A single lysine stands out at this site on the target, the nucleoid-associated protein NCTC10166_00348 from Mycoplasmatota: it is the only basic residue among five acidic ones. Proteins of this class associate with bacterial DNA. The binder is a nanobody, numbered sequentially along the chain shown.

Target sequence: MNIQELMKQAKKMQKELSKKQDDLKEKEFTFSKQGIDIVMYGDRQIKSLTINPVLIDPEDKETLEDLIIITINEALKELDKKHDELLPKGV

Starting binder sequence: DVQLVESGGGLVQPGGSLRLSCAASESIISKYTMAWYRQGPGEQRELVAVINTRGSPRYADSVKGRFTISRDNAKNMVYLLMSNLRPEDTAVYYCNRIAGEPWGQGTQVTVSS

This is the structural model for those sequences.
Amino acid sequence: MNIQELMKQAKKMQKELSKKQDDLKEKEFTFSKQGIDIVMYGDRQIKSLTINPVLIDPEDKETLEDLIIITINEALKELDKKHDELLPKGV
Amino acid sequence: DVQLVESGGGLVQPGGSLRLSCAASESIISKYTMAWYRQGPGEQRELVAVINTRGSPRYADSVKGRFTISRDNAKNMVYLLMSNLRPEDTAVYYCNRIAGEPWGQGTQVTVSS
Repeated sequence: MNIQELMKQAKKMQKELSKKQDDLKEKEFTFSKQGIDIVMYGDRQIKSLTINPVLIDPEDKETLEDLIIITINEALKELDKKHDELLPKGV
Repeated sequence: DVQLVESGGGLVQPGGSLRLSCAASESIISKYTMAWYRQGPGEQRELVAVINTRGSPRYADSVKGRFTISRDNAKNMVYLLMSNLRPEDTAVYYCNRIAGEPWGQGTQVTVSS
């Protein structure tokens, strides 16, 4: 394979990756953690957050705050995986 | 690592009672809001009851008035007293702190009509 053929293959791969990334950005994903449900777009914008009423305790706001933070961070980590899965293997 | 061991499950008739116990390998129960969860066949694990560090309980609507969560910090134990059991309460029951991992093996509760 000569250098020109390698560059052509690389450009084609880049175009395919860009299309898959654009498609991914608009998809909706649901993430759940122990009474917290989050719907996020693939571009990581949060569409909705639902809290199980059992978790709403005025005497313990810290537990709810911690759970929301953990759920968001786990959702973002899962979205990072989905974006990474579009990348060529071996990087 | 902290280990959680659930026990007290079994086969019971509708209307019956069971008392579940949760033991932790380390003194973590006094430090955290503790919870009971359950998972029926083919279902996601759902939150059933919580008890905060001050001993104030909260319950899912499906179990209010029938279940009582309690804690014994000196013994490092959490309990779930289940009364007036129904077939829909059949599940594997787990305890954990909110957002906690790992999970124990759980304890099976079967309410047979």

The lysine is K33. Beside it lies Q34, and beyond them a helical face offers T63, D66, L67 and I70. A second patch, V54 to D60, mixes greasy and acidic residues. In the starting model, the binder's CDR3 covers the first region, with I98 against T63 and L67 and E101 in a salt bridge with K33. CDR2 covers the second, where V50 and R58 meet V54. All structures here are predicted, and binding is judged from those models and their scores, not from experiment.

## Candidate 1: I29F/T53S

The swap changes I29 in CDR1 and T53 in CDR2. Neither old side chain has a steady contact with the target. With I29F/T53S, the predicted association of this binder with the target seems to deteriorate, and the parent sequence stays. The model does not place either new residue with confidence, so the contacts leave the result unexplained.

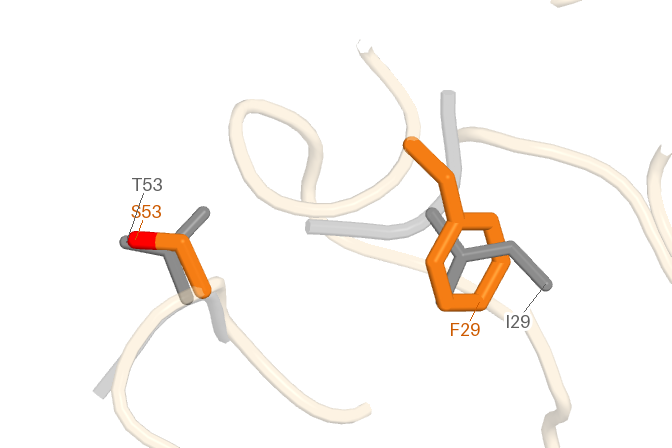
Close-up of I29F and T53S laid onto the earlier pose, with old side chains gray, new ones orange and target residues blue, though none lies close enough to be drawn. These views use one predicted model apiece and draw its polar contacts as dashes; the text goes by what most predictions agree on, which may be fewer bonds.

## Candidate 2: I98F

In the parent sequence, I98 in CDR3 sits against the target's T63 and L67. From what the model says, I98F likely diminishes binding, and the parent sequence stays. The position of F98 is uncertain. One possible reason is size: the larger aromatic ring may not fit where isoleucine does.

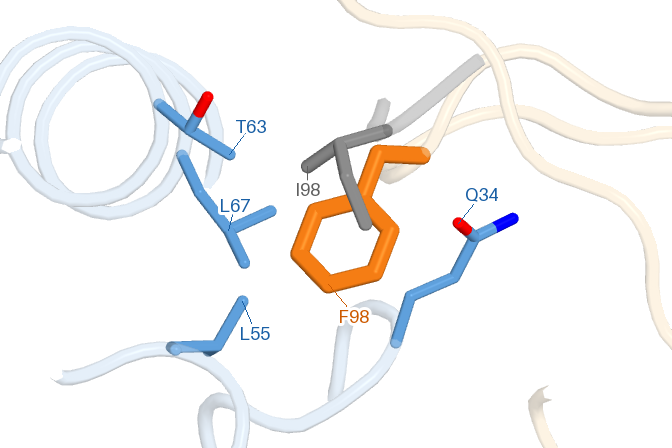
Close-up of I98F with target residues Q34, L55, T63 and L67.

## Candidate 3: I98Q/A99H

This swap replaces the same I98, with its T63 and L67 contacts, and the neighboring A99, whose backbone hydrogen-bonds to the target's Q34. Relative to the parent sequence, I98Q/A99H makes the predicted interaction with the target weaker, and it is not carried forward. Neither new side chain is confidently placed. A polar glutamine probably suits the greasy L67 less well than isoleucine, but the two edits cannot be separated.

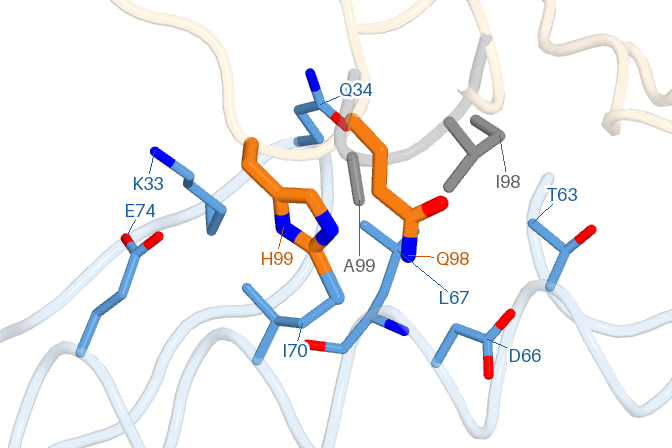
Close-up of I98Q and A99H with target residues K33, Q34, T63, D66, L67, I70 and E74.

## Candidate 4: A99R

Here A99 changes alone. Its one contact is the backbone hydrogen bond to Q34. Relative to the parent sequence, A99R makes the binder a better predicted binder of the target, and it becomes the new parent sequence. R99 keeps the backbone bond, lies against D66 and I70, and forms a salt bridge with D66. The likely gain is opposite charge: a basic side chain now meets an acidic one.

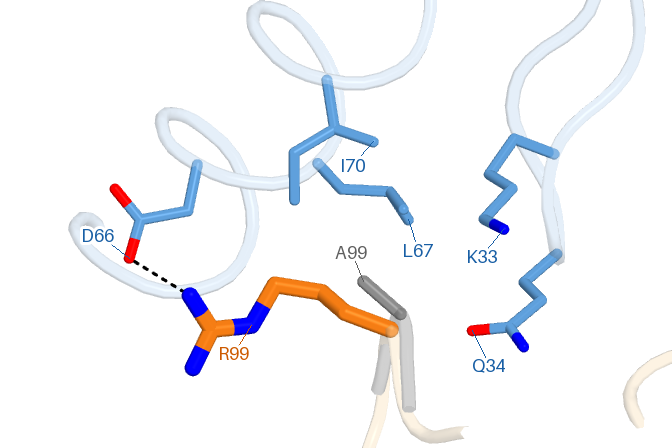
Close-up of A99R with target residues K33, Q34, D66, L67 and I70.

## Candidate 5: T53K/R54T

Both positions are in CDR2. T53 has no steady contact, and R54 only brushes the target's E59. T53K/R54T seems to enhance predicted affinity by a large margin, and the pair is carried forward. K53 still has no steady contact, while T54 hydrogen-bonds to E59. Elsewhere, Y37, N96 and R99 gain hydrogen bonds to the Q34 backbone, Q34 and T63 respectively; S56 loses its bond to E59, and E101 its salt bridge with K33. The small polar threonine may suit E59, though the share owed to each edit is unknown.

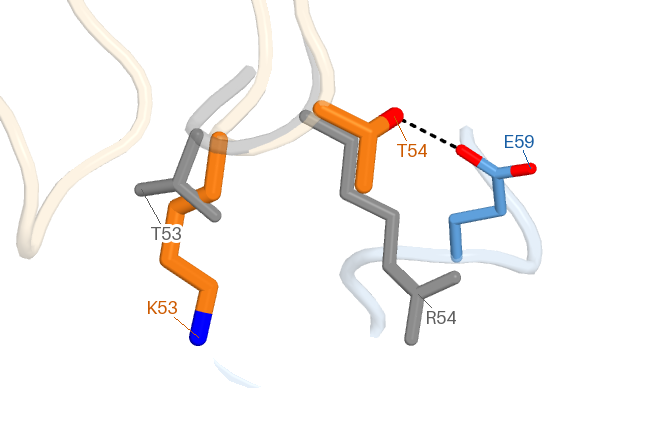
Close-up of T53K and R54T with target residue E59.

## Candidate 6: T54I/R99K

T54 now hydrogen-bonds to E59. R99 touches T63 and D66, with a hydrogen bond to the first and a salt bridge to the second. With T54I/R99K, the predicted association of this binder with the target seems to deteriorate sharply, and the parent sequence stays. K99 keeps the D66 salt bridge and reaches I70 but loses T63, while I54 barely meets E59. The binder's Y37 and N52 also lose hydrogen bonds, to the Q34 backbone and E59. Isoleucine's side chain cannot hydrogen-bond, which may be part of the cause, but the edits were made together.

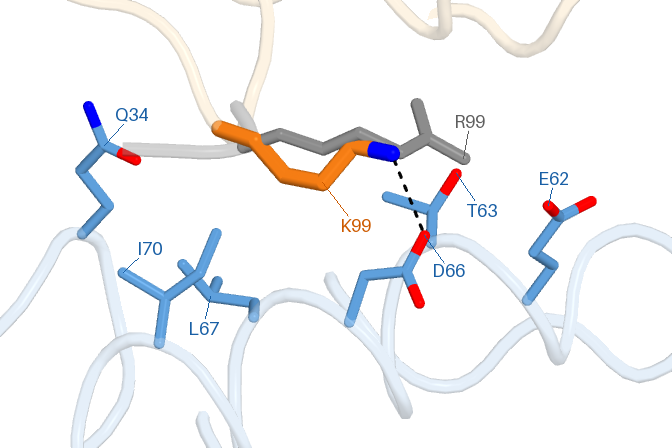
Close-up of R99K with target residues Q34, E62, T63, D66, L67 and I70.

## Candidate 7: T54A/I98V

T54 bonds to E59, and I98 lies against L55 and T63 while its backbone bonds to Q34. From what the model says, T54A/I98V likely diminishes binding, and it is set aside. A54 has no steady contact, and V98 keeps only T63. E101 regains its K33 salt bridge, but Y37, N96 and R99 lose hydrogen bonds. Both new side chains are smaller, which plausibly costs contact, though neither can be blamed alone.

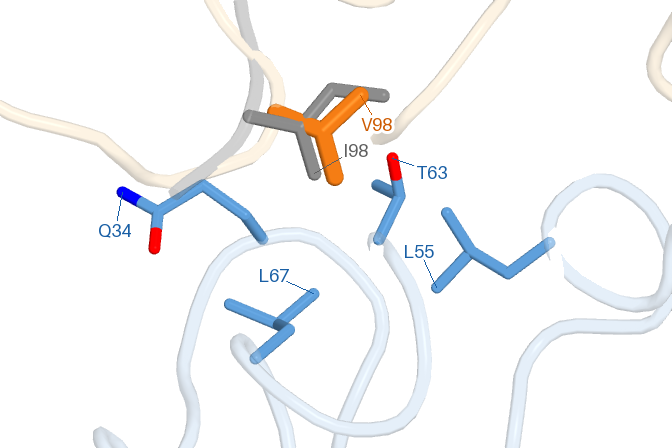
Close-up of I98V with target residues Q34, L55, T63 and L67.

## Candidate 8: N96H

N96 in CDR3 hydrogen-bonds to the target's Q34. Relative to the parent sequence, N96H makes the predicted interaction with the target much weaker, and the parent sequence stays. H96 still bonds to Q34, but the backbone bond from G100 to Q34 disappears. The bulkier ring may disturb its neighbors; the contact at position 96 itself does not explain the drop.

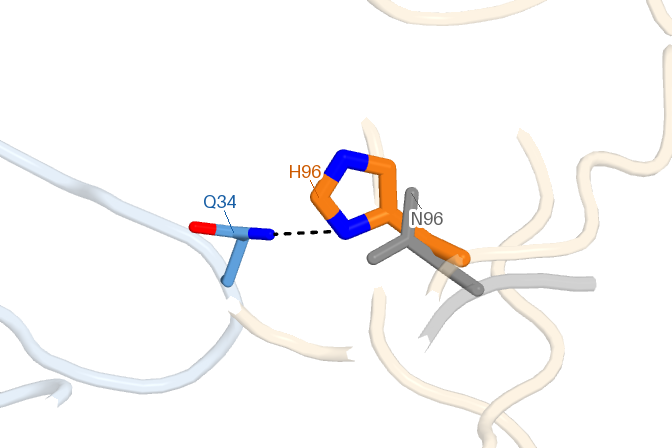
Close-up of N96H with target residue Q34.

## Candidate 9: T54R/R99A

This swap returns both positions to their starting residues, giving up T54's bond to E59 and R99's contacts with T63 and D66. Relative to the parent sequence, T54R/R99A makes the binder a far poorer predicted binder of the target, and it is not kept. R54 barely reaches E59, and A99 offers only a backbone bond to Q34. E101 regains K33, while Y37 and N96 lose their bonds to Q34. Losing the positive charge opposite D66 probably matters, but the result belongs to the pair.

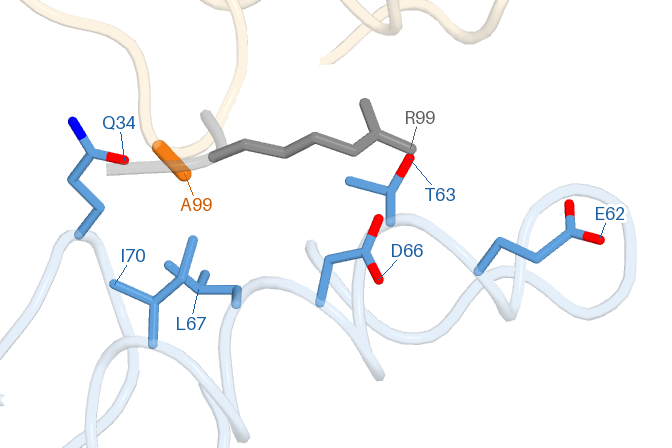
Close-up of R99A with target residues Q34, E62, T63, D66, L67 and I70.

## Candidate 10: R58N

R58 in CDR2 lies against V54 and D57, forms a salt bridge with D57 and hydrogen-bonds to the backbone of I56. R58N seems to enhance predicted affinity, and it becomes the new parent sequence. N58 still lies against V54 and now hydrogen-bonds to that residue's backbone. The salt bridge is gone, so the contacts do not readily explain the gain.

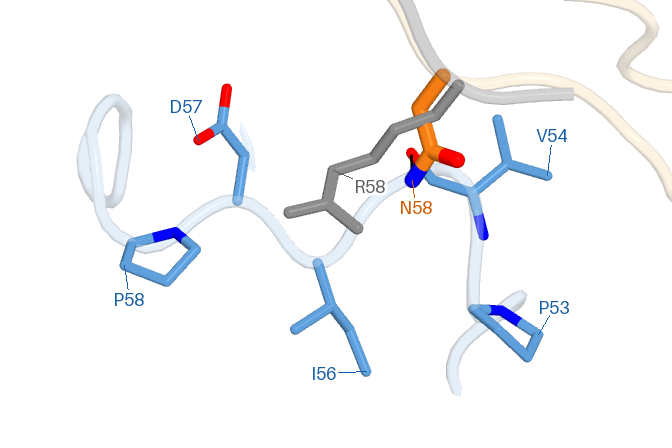
Close-up of R58N with target residues P53, V54, I56, D57 and P58.

## Candidate 11: T33I/S56N

T33 in CDR1 hydrogen-bonds to the target's D60, and S56 in CDR2 just grazes E59. With T33I/S56N, the predicted association of this binder with the target seems to deteriorate greatly, and the parent sequence stays. Neither new residue has a trustworthy position. Isoleucine's side chain cannot replace threonine's hydrogen bond to D60, a plausible cost, though S56N may contribute.

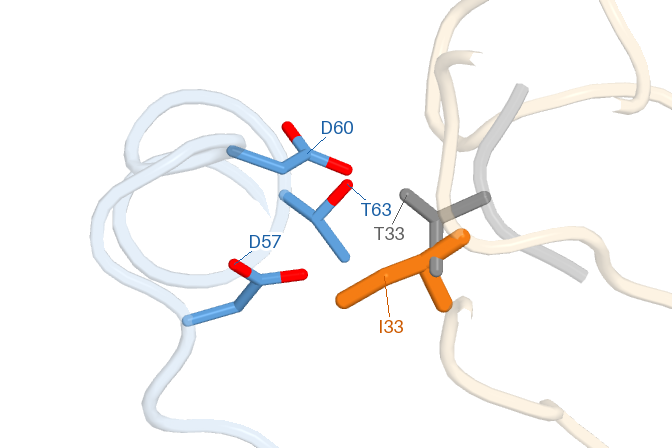
Close-up of T33I with target residues D57, D60 and T63.

## Candidate 12: G100R

G100 in CDR3 has no side chain and meets Q34 through a backbone hydrogen bond. From what the model says, G100R likely diminishes binding by a wide margin, and it is dropped. R100 finds no steady contact. I98 gains L67, but Y37 and N96 lose their bonds to Q34, and R99 no longer lies against T63. A long side chain probably crowds a spot where glycine fits.

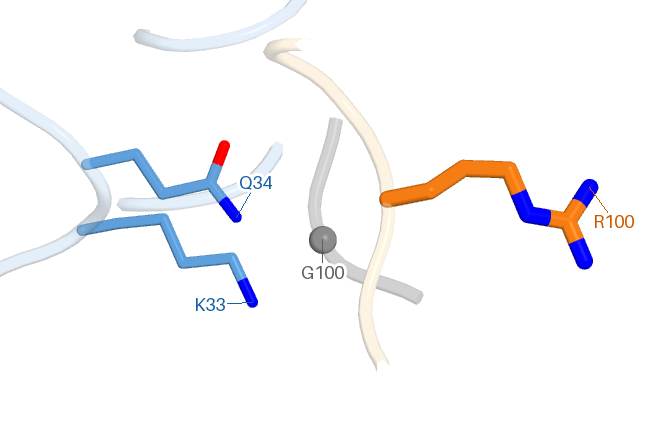
Close-up of G100R with target residues K33 and Q34.

## Candidate 13: T33H/G100S

The swap touches T33, bonded to D60, and G100, whose backbone bonds to Q34. Relative to the parent sequence, T33H/G100S makes the predicted interaction with the target much weaker, and the parent sequence stays. The model is unsure of both new residues. Each is larger than the one it replaces, which may be the difficulty, but the pair does not show which matters.

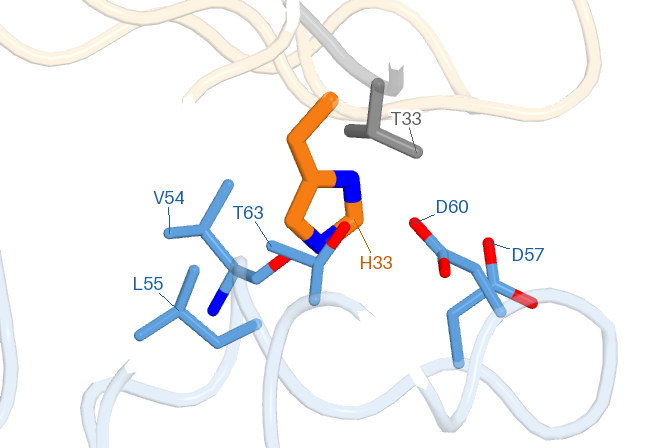
Close-up of T33H with target residues V54, L55, D57, D60 and T63.

## Candidate 14: Y59V

Y59, at the end of CDR2, makes only slight contact with the target's V54. Relative to the parent sequence, Y59V makes the binder an equivalent predicted binder of the target, and the parent sequence is retained. V59 makes the same slight contact, so little seems to depend on the aromatic ring.

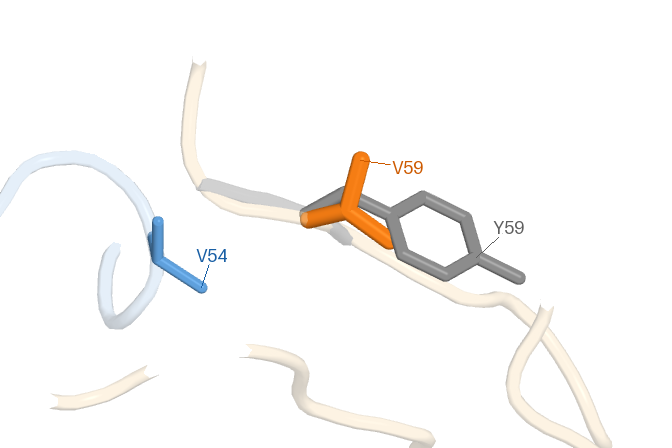
Close-up of Y59V with target residue V54.

## Candidate 15: V50I/G100Y

V50 in CDR2 lies against V54, and G100 holds Q34 through its backbone. V50I/G100Y seems to diminish predicted affinity severely, and it is not carried forward. I50 keeps V54, while Y100 lies against K33 instead of bonding to Q34. S56 gains a bond to E59, but Y37 and N96 lose theirs to Q34. The bulk of tyrosine is a likely problem, though V50I is not cleared.

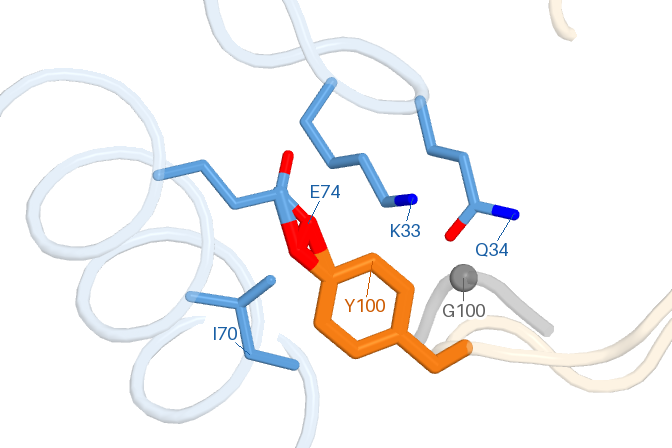
Close-up of G100Y with target residues K33, Q34, I70 and E74.

## Candidate 16: R99M

R99 lies against T63, D66 and I70, with a hydrogen bond to T63 and a salt bridge to D66. With R99M, the predicted association of this binder with the target seems to deteriorate strongly, and the parent sequence stays. M99 still covers D66 and I70, adds L67 and regains a backbone bond to Q34, but Y37 and N96 lose theirs. Methionine is uncharged, so the lost salt bridge is the likely cost.

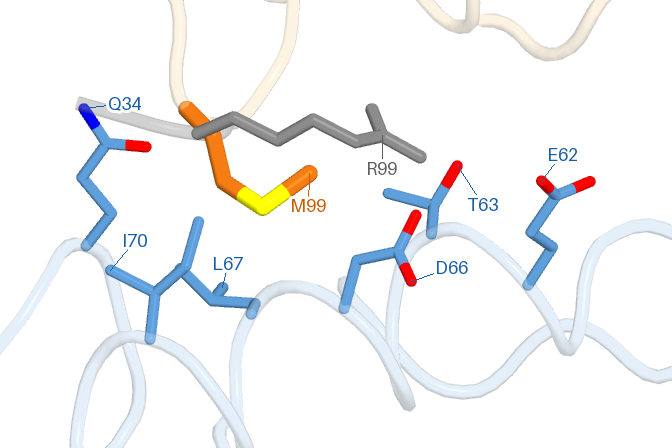
Close-up of R99M with target residues Q34, E62, T63, D66, L67 and I70.

## Candidate 17: N96H

This swap is tried again, now with N58 present; N96 again hydrogen-bonds to Q34. From what the model says, N96H likely diminishes binding by a large margin, and the parent sequence stays. H96 keeps the Q34 bond, but R99 loses its packing on T63 and I70, and L47 its contact with the target's N52. As before, the larger ring may unsettle its surroundings.

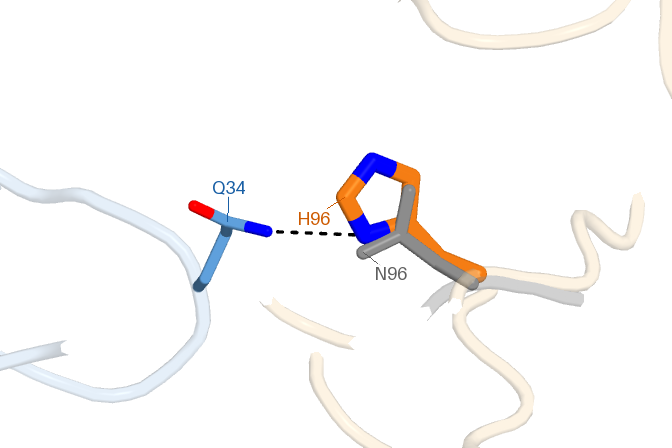
Close-up of N96H, tried with N58 present, with target residue Q34.

## The resulting design

The best predicted design is the parent sequence set by R58N. It carries T53K, R54T, R58N and A99R, and is predicted to bind far better than the start.

Final binder sequence: DVQLVESGGGLVQPGGSLRLSCAASESIISKYTMAWYRQGPGEQRELVAVINKTGSPNYADSVKGRFTISRDNAKNMVYLLMSNLRPEDTAVYYCNRIRGEPWGQGTQVTVSS

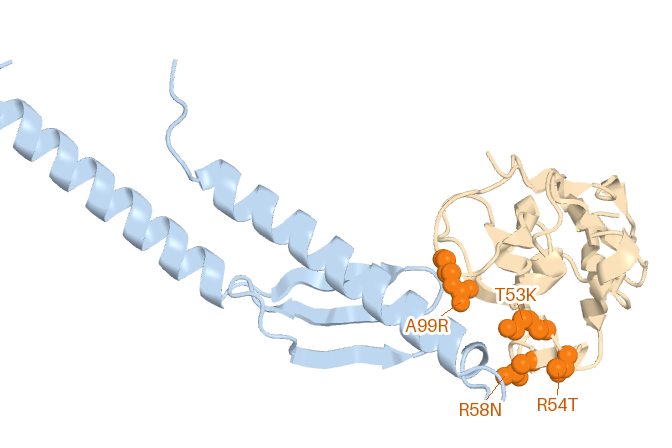
The whole final complex, with the target pale blue, the binder pale orange and the side chains that differ from the start as orange spheres.

## What this target wants from a binder

The predictions favor a basic side chain at position 99, facing D66. Arginine helps when introduced alone, and uncharged methionine costs much; lysine also fares poorly, but only alongside T54I. Next to it, position 98 favors isoleucine: phenylalanine alone is worse, and valine and glutamine fail in pairs.

Around Q34, the predictions favor asparagine at 96 and glycine at 100. Histidine at 96 fails twice, even with its hydrogen bond kept. Arginine at 100 fails alone, and serine and tyrosine fail in pairs, so side chains there are best avoided.

Toward the acidic loop, small polar threonines at 33 and 54 suit D60 and E59, though every test of them came with another edit. At 58, asparagine is favored over arginine despite the lost salt bridge, so added charge is not always a gain. V50 supplies a greasy contact with V54, and position 59 appears tolerant.